# Refining a minibinder against dynein light chain

The target is dynein light chain from Cupressales.

Target sequence: MDVDSCIHIQDNVVKKEQEEQRKKSMAVMRMKAVDVNIAALAAVLRVKVKMAAMPPLMQAQAFRCARKTLDAMDRKPAKSSSFRLALALKQEFDECYGPAWHCIAGRSFGSFVTHSFGGFLYFSLDNLSILLFKTTVQLVQ

Starting minibinder: MKKVEVEVLDKNGKVLFRFGFSFKDDNDDEDVYDVILQHLSSYLSFKIAEELAELFLKLIKSDKEKEIRKEIKKAAKKYNLIIRFYDEN

Folding the sequences together gives this model.
């Protein structure tokens, strides 16, 4: 339960993607000169990573964007703060990596989503839980 | 703590997407609604997402799960969607 806390992540899809992500993460760590110690960055930004299936440089971008956006607001995580934070992350990731990104932010929740490979990040800062994930671009109308 | 896990299918039985969420008992209704709506609006138009989010909020907050699940399935059918809960059967 603490891997998913009071929070629920898609287990069957996550298990397969976790294995594939582990192999790719090891390769990325060896290939990049600008490797990020993601644990150290998370500690500096006071971010708690709950689950990640995302390249470390993209995780770092999400943490910096979230911390900057939230620090520019009132200190209390309010409903408008979570909405604006989610929108900021979605907009940044759509611009940098192409659509469709989605972000869910709230005080406390568990989540299970269908996401594209390498497009899943679940973390918290302050009292706000943040889920950032990518899907194929197709809305049901 | 209440947990919901579903898959959503089109009228032909093709799985369109899957999602789930859970909340602690002390979450206030507006926070729960906002999170549910954000999940649904990732996959569905805002009109459909709003209607279903109100029903999923009822599901999270009520002891009458079977009755509310039927309401959710009926509401989804209006939009040619089939909703299956993972823990049914």
């Amino acid at each position: 339960m603490d891997v998913d806390s009071c929070i629920h992540i898609q287990d069957n899809v996550v298990k397969k993607e976790q294995e594939e992500q582990r192999k790719k993460s090891m390769a990325v760590m060896r290939m990049k000169a600008v490797d990020v110690n993601i644990a150290a960055l998370a500690a500096v930004l006071r971010v708690k990573v709950k689950m990640a299936a995302m390249p470390p440089l993209m995780q770092a971008q999400a943490f910096r964007c979230a911390r900057k956006t939230l620090d520019a607001m009132d200190r209390k995580p309010a409903k408008s703060s979570s909405f604006r934070l989610a929108l900021a992350l979605k907009q940044e990731f759509d611009e940098c990596y192409g659509p469709a990104w989605h972000c869910i932010a709230g005080r406390s929740f568990g989540s299970f989503v269908t996401h594209s490979f390498g497009g899943f990040l679940y973390f918290s800062l302050d009292n706000l839980s943040i889920l950032l994930f990518k899907t194929t671009v197709q809305l049901v109308q | 703590m209440k947990k919901v896990e579903v898959e959503v299918l089109d009228k032909n039985g093709k799985v369109l997407f899957r999602f789930g969420f859970s909340f602690k008992d002390d979450n206030d209704d507006e926070d729960v609604y906002d999170v549910i709506l954000q999940h649904l609006s990732s996959y569905l138009s805002f009109k459909i997402a709003e209607e279903l989010a109100e029903l999923f909020l009822k599901l999270i907050k009520s002891d009458k799960e079977k009755e509310i699940r039927k309401e959710i399935k009926k509401a989804a059918k209006k939009y040619n969607l089939i909703i299956r809960f993972y823990d049914e059967n």

Every structure and outcome below comes from computational prediction, not from a laboratory measurement.

## 1. F21N

F21, in the binder's second strand, grazed target G110 and S111. Asparagine here was predicted to weaken binding greatly and was discarded. No reliable pose emerged, perhaps because the phenyl ring had supported the binder's own fold.

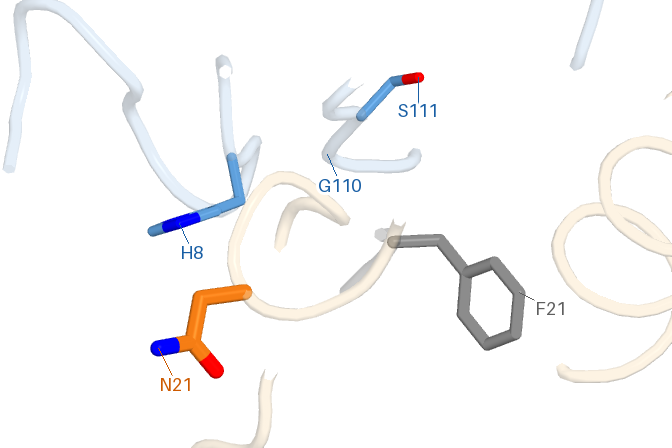
F21N overlaid on the earlier pose near H8, G110 and S111, with the old side chain gray, the new one orange and target residues blue. Throughout, dashed lines are the polar contacts of just the one model drawn; only those that persist from model to model count as bonds in the text.

## 2. E30A

E30, in the binder's first helix, rested against target K79. With alanine, predicted affinity was essentially unchanged, so E30 stayed. The methyl group hardly reached K79, suggesting that this contact contributed little.

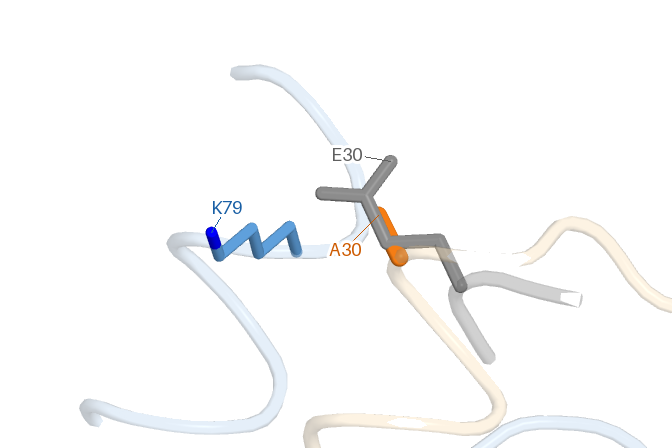
E30A beside target K79.

## 3. E5M, F17Y and F21L

Binder E5, in the first strand, had no stable contact. In the second strand, F17 brushed target T114 and V140, and F21 grazed G110 and S111. The trio was computed to be unfavorable and was dropped. M5 reached target F112, but Y17 made no lasting contact, and binder R18 lost its hold on F112 and T114. No substitution could be blamed individually.

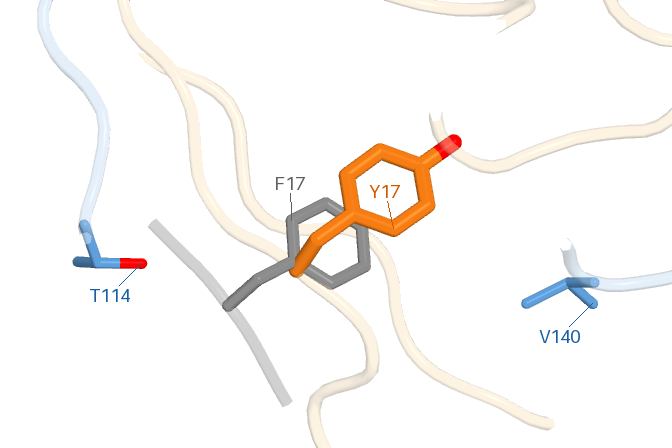
F17Y near target T114 and V140.

## 4. D31R and Y43H

In the binder's first helix, D31 lay at the fringe of target K79 and R107. Y43 leaned on target F133 and hydrogen-bonded to the backbones of T114 and V140. This design was expected to be a much weaker binder and was rejected. R31 brought positive charge near R107, while H43 kept only the V140 bond. Either repulsion or the lost tyrosine contacts could have been responsible.

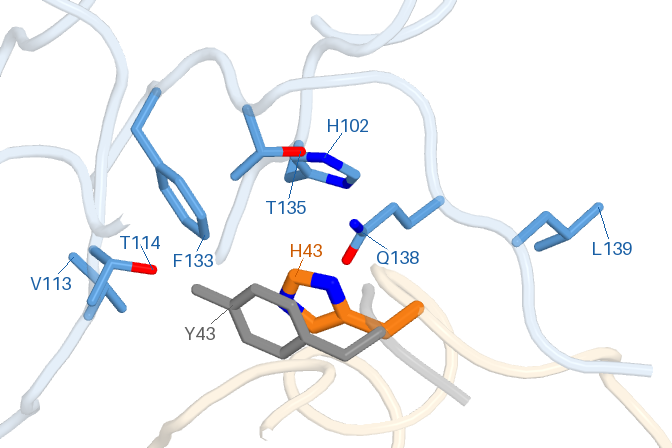
Y43H among target H102, V113, T114, F133 and T135.

## 5. G20F

G20, in the binder's second strand, paired backbone to backbone with target F112. Phenylalanine was predicted to weaken binding, so glycine remained. The pairing survived and F20 added contacts with target G110 and S111, but binder R18 no longer lay against F112. The ring may have crowded the closely paired strands.

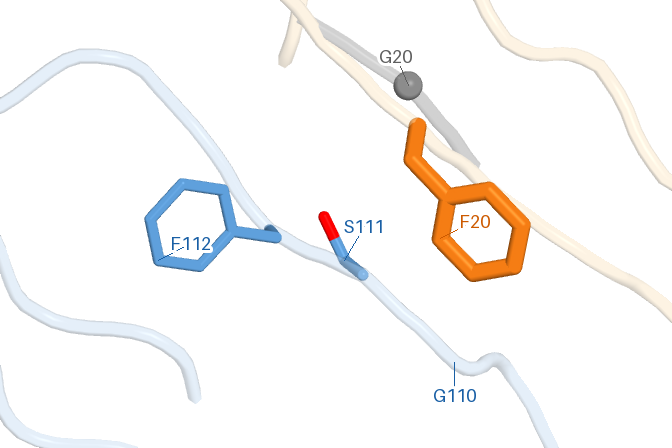
G20F alongside target G110, S111 and F112.

## 6. R18Q

R18, on the same binder strand, lay against target F112 and formed backbone hydrogen bonds with T114. Glutamine left predicted affinity about level and was not adopted. It preserved those interactions, suggesting that the positive charge was dispensable.

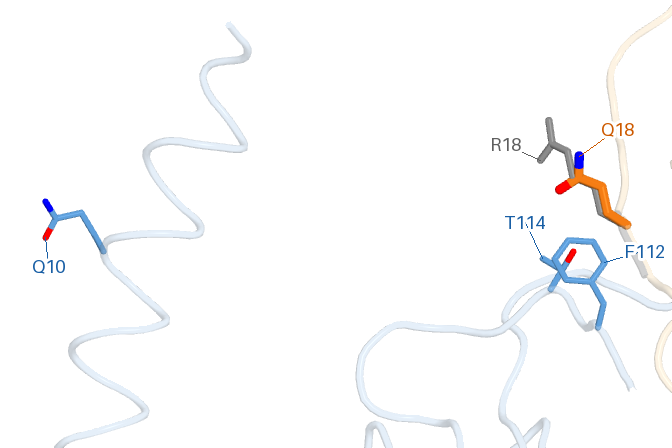
R18Q near target Q10, F112 and T114.

## 7. F17N

Binder F17 made only glancing contact with target T114 and V140. Asparagine was computed to be roughly neutral, and the working design stood. N17 had no stable contact and binder R18 lost its T114 bonds, but binder L37 and Q38 reached target F83, possibly compensating.

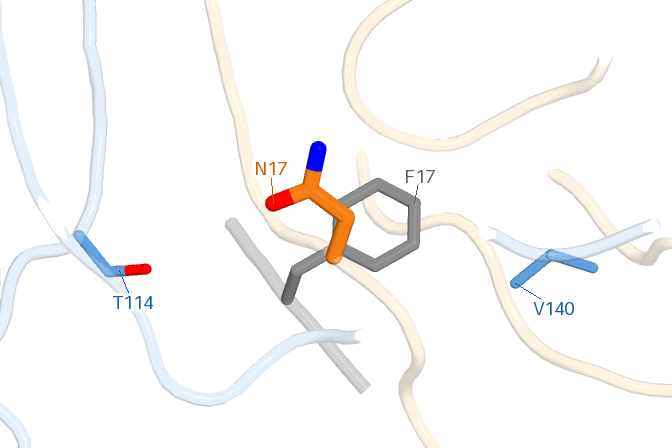
F17N near target T114 and V140.

## 8. H39I

H39, in the binder's first helix, sat against target I104 and F109 and hydrogen-bonded to S111. Isoleucine was predicted to strengthen binding and entered the working design. I39 kept only the I104 contact, while binder E5, F17 and F19 settled against target F112, T114 and V113, respectively. A nonpolar side chain probably suited this largely hydrophobic patch better.

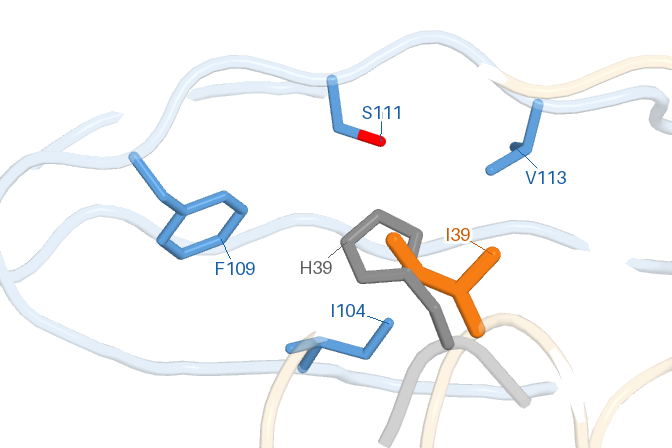
H39I among target I104, F109, S111 and V113.

## 9. K24P and A53M

K24, in a binder loop, touched target S108, while A53 in the second helix had no stable target contact. Predicted affinity was higher with the pair, and both were carried forward. P24 still touched S108, M53 stayed off the interface, and binder S42 gained a hydrogen bond to target H102. Proline may have stiffened the loop, or methionine improved internal packing, but they were not tested separately.

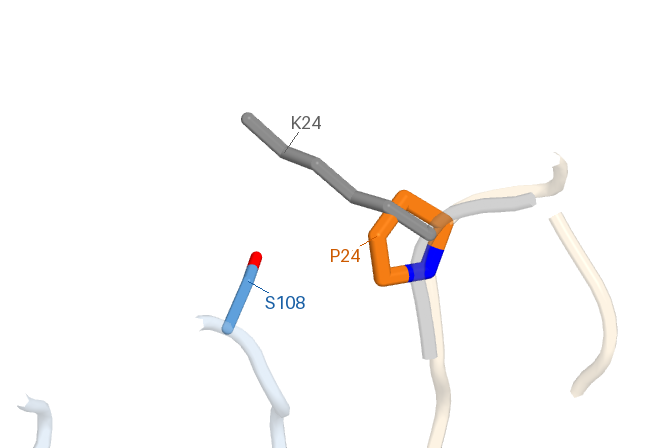
K24P beside target S108, with the old binder overlaid on the new pose.

## 10. L57E

L57, in the binder's second helix, had no lasting contact with the target. Glutamate was computed to be highly unfavorable and was discarded. E57 made no contact either, yet the pose shifted and binder F17 and R18 lost their interactions with target T114. Introducing a charge may have disturbed the hydrophobic packing that positioned the interface.

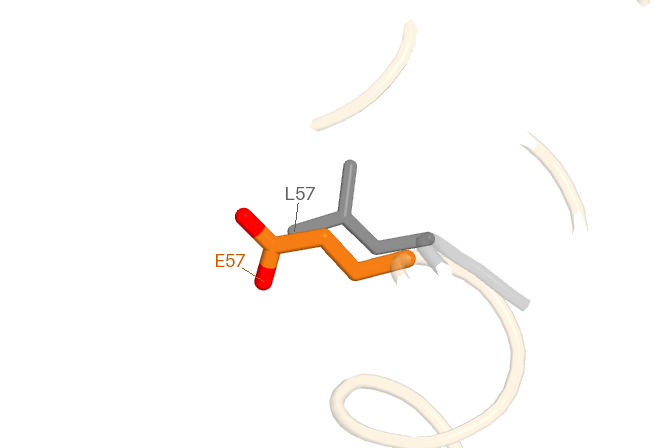
L57E, with the old binder overlaid on the new pose and no target residue close enough to draw.

## 11. I48Y

I48, also in the binder's second helix, rested on the target's terminal Q141. The tyrosine design was expected to be a weaker binder, so isoleucine stayed. Y48 kept the contact and added a hydrogen bond to the Q141 backbone, leaving the decline unexplained by the contacts.

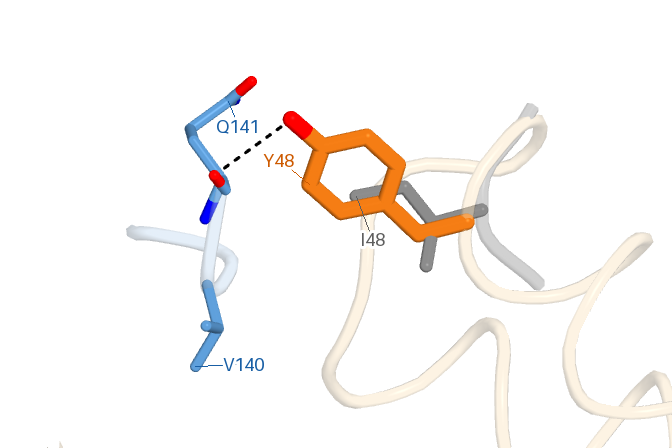
I48Y near target V140 and Q141.

## 12. V35M

V35, in the binder's first helix, nestled against target I104 and F109. Predicted affinity was far lower with methionine, which was rejected. M35 touched the same residues, so the contacts gave no explanation, though its longer chain may have fitted poorly in a snug space.

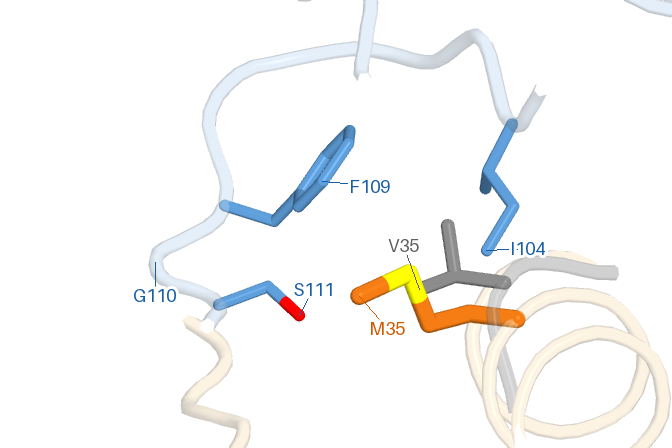
V35M among target I104, F109, G110 and S111.

## 13. K3V, D31E and S41A

K3, in the binder's first strand, formed a salt bridge with target D2 and a hydrogen bond with S5. In the first helix, D31 skimmed target R107 and S41 skimmed L139. Together the substitutions were predicted to strengthen binding, and all joined the working design.

V3 gave up the lysine's contacts, and A41 remained peripheral. E31 lay against target G106 and R107 and hydrogen-bonded to the backbones of R107 and S108. Glutamate's extra reach was a plausible cause, although no design isolated it.

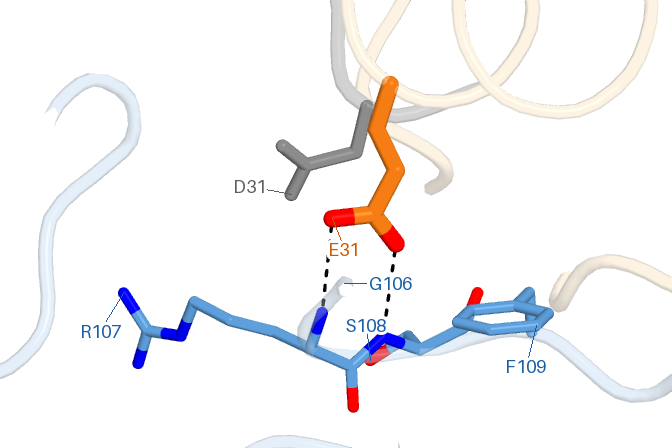
D31E beside target G106, R107, S108 and F109.

## 14. R18Y

In the working design, binder R18 now held the target through its backbone bonds with T114. Tyrosine was computed to be unfavorable and was dropped. Y18 kept those bonds and spread over target F112, V113 and T114, but binder Y86 lost contact with F112. The bulky ring may have displaced that useful interaction.

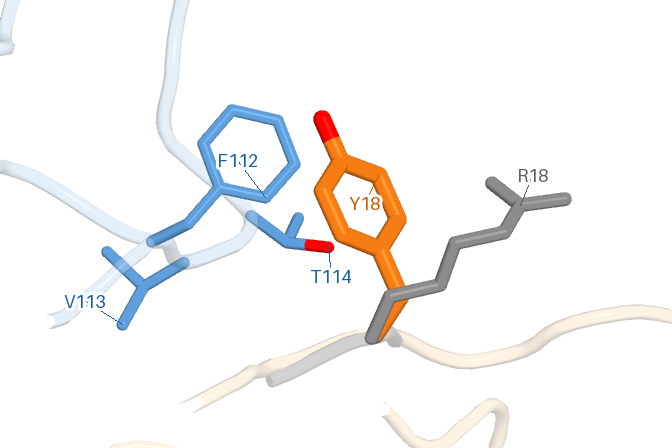
R18Y against target F112, V113 and T114.

## 15. R18T

Binder R18, paired with target T114, was next changed to threonine. This was predicted to weaken binding sharply, so arginine remained. Despite an added hydrogen bond to T114, binder Y86 again left target F112, and binder S22 lost a bond to G110. Since glutamine had been tolerated earlier, this position seemed to prefer a long, flexible side chain to a ring or a short branched one.

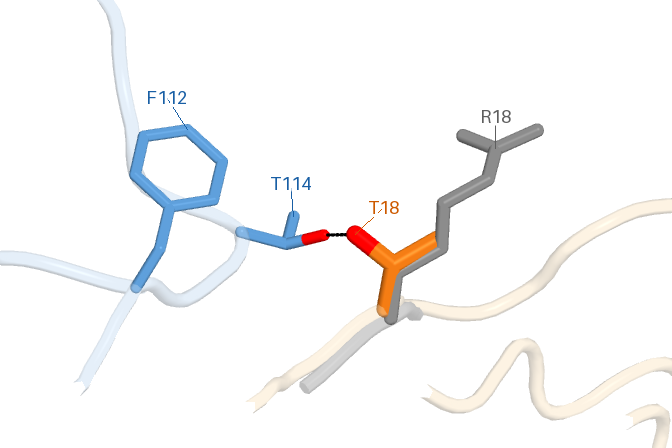
R18T near target F112 and T114.

## 16. F19M, D28R and E30R

Binder F19, in the second strand, lightly touched target F112 and V113. D28, in a loop, and E30, in the first helix, now formed salt bridges with target K79. The design was expected to be a far weaker binder and was set aside.

M19 made similar light contacts, but neither arginine engaged the target, and binder E31 traded its bonds to the target backbone for a salt bridge with R107. Charge reversal near K79 was a likely cause, though F19M could have contributed.

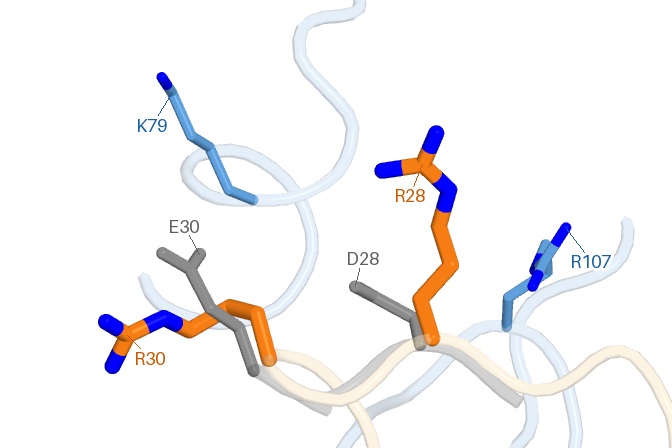
E30R and D28R near target K79 and R107.

## 17. Y43L

Y43, in the binder's first helix, now lay against target T114 and T135 and hydrogen-bonded to the backbones of T114 and V140. With leucine, predicted affinity was much lower, so tyrosine stayed. L43 only brushed its surroundings, and binder I39 and S42 lost interactions with target V113 and H102. Hydrophobicity alone apparently could not replace the ring and its hydroxyl.

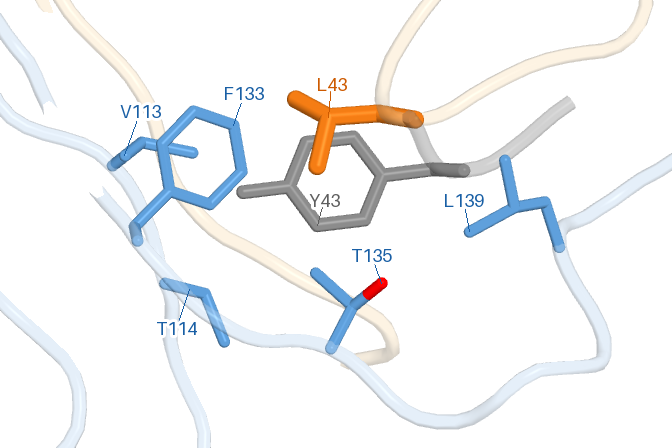
Y43L among target V113, T114, F133, T135 and L139.

## 18. L16V, Q38M and Y43R

Binder L16, in the second strand, grazed target V140. In the first helix, Q38 rested on target I104, while Y43 engaged T114, T135 and V140. The combination was computed to be strongly unfavorable and was rejected. V16 stayed marginal and M38 additionally reached target H102, but R43 lost hold of T114. This fitted the earlier tyrosine replacements, although the other substitutions may have shared responsibility.

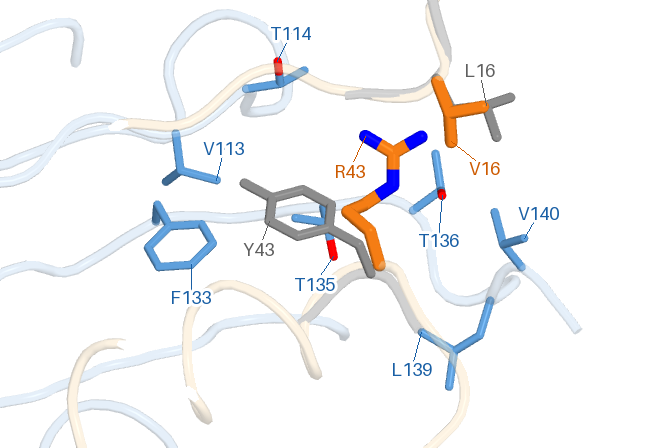
Y43R and L16V near target T114, F133, T135 and V140.

## The final design

The best design was design 13, carrying K3V, K24P, D31E, H39I, S41A and A53M. Its predicted affinity was far higher than that of the starting binder, and its interface was modelled with confidence.

Final sequence: MKVVEVEVLDKNGKVLFRFGFSFPDDNDDEEVYDVILQILASYLSFKIAEELMELFLKLIKSDKEKEIRKEIKKAAKKYNLIIRFYDEN

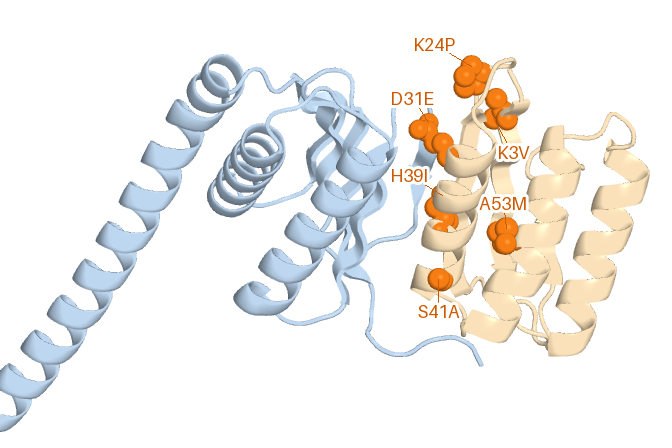
The final complex, with the target pale blue, the binder pale orange and the substituted side chains as orange spheres.

## What this target wants

The predictions favored a binder strand that paired through R18, G20 and S22 with target T114, F112 and G110. Glycine was preferred to phenylalanine at binder position 20, and arginine or glutamine suited position 18.

Along the binder's first helix, they favored compact hydrophobic side chains, V35 and I39, against target I104, F109 and V113. Binder S42 met target H102 and F133. Position 43 called for tyrosine, bonding to the target's T114 backbone, and every design that replaced it fared much worse. Nearby, binder L44, S45, I48 and L81 held the target's terminal V140 and Q141.

Acidic residues at binder positions 28, 30 and 31 appeared to suit the region around target K79 and R107, although E30 alone was dispensable when tested. Designs with arginine there were disfavored, always alongside other substitutions.

The predictions also argued against longer or bulkier side chains at binder positions 35 and 48, and against polar replacements for F21 and L57, which probably supported the fold. Extra contacts alone did not ensure higher predicted affinity.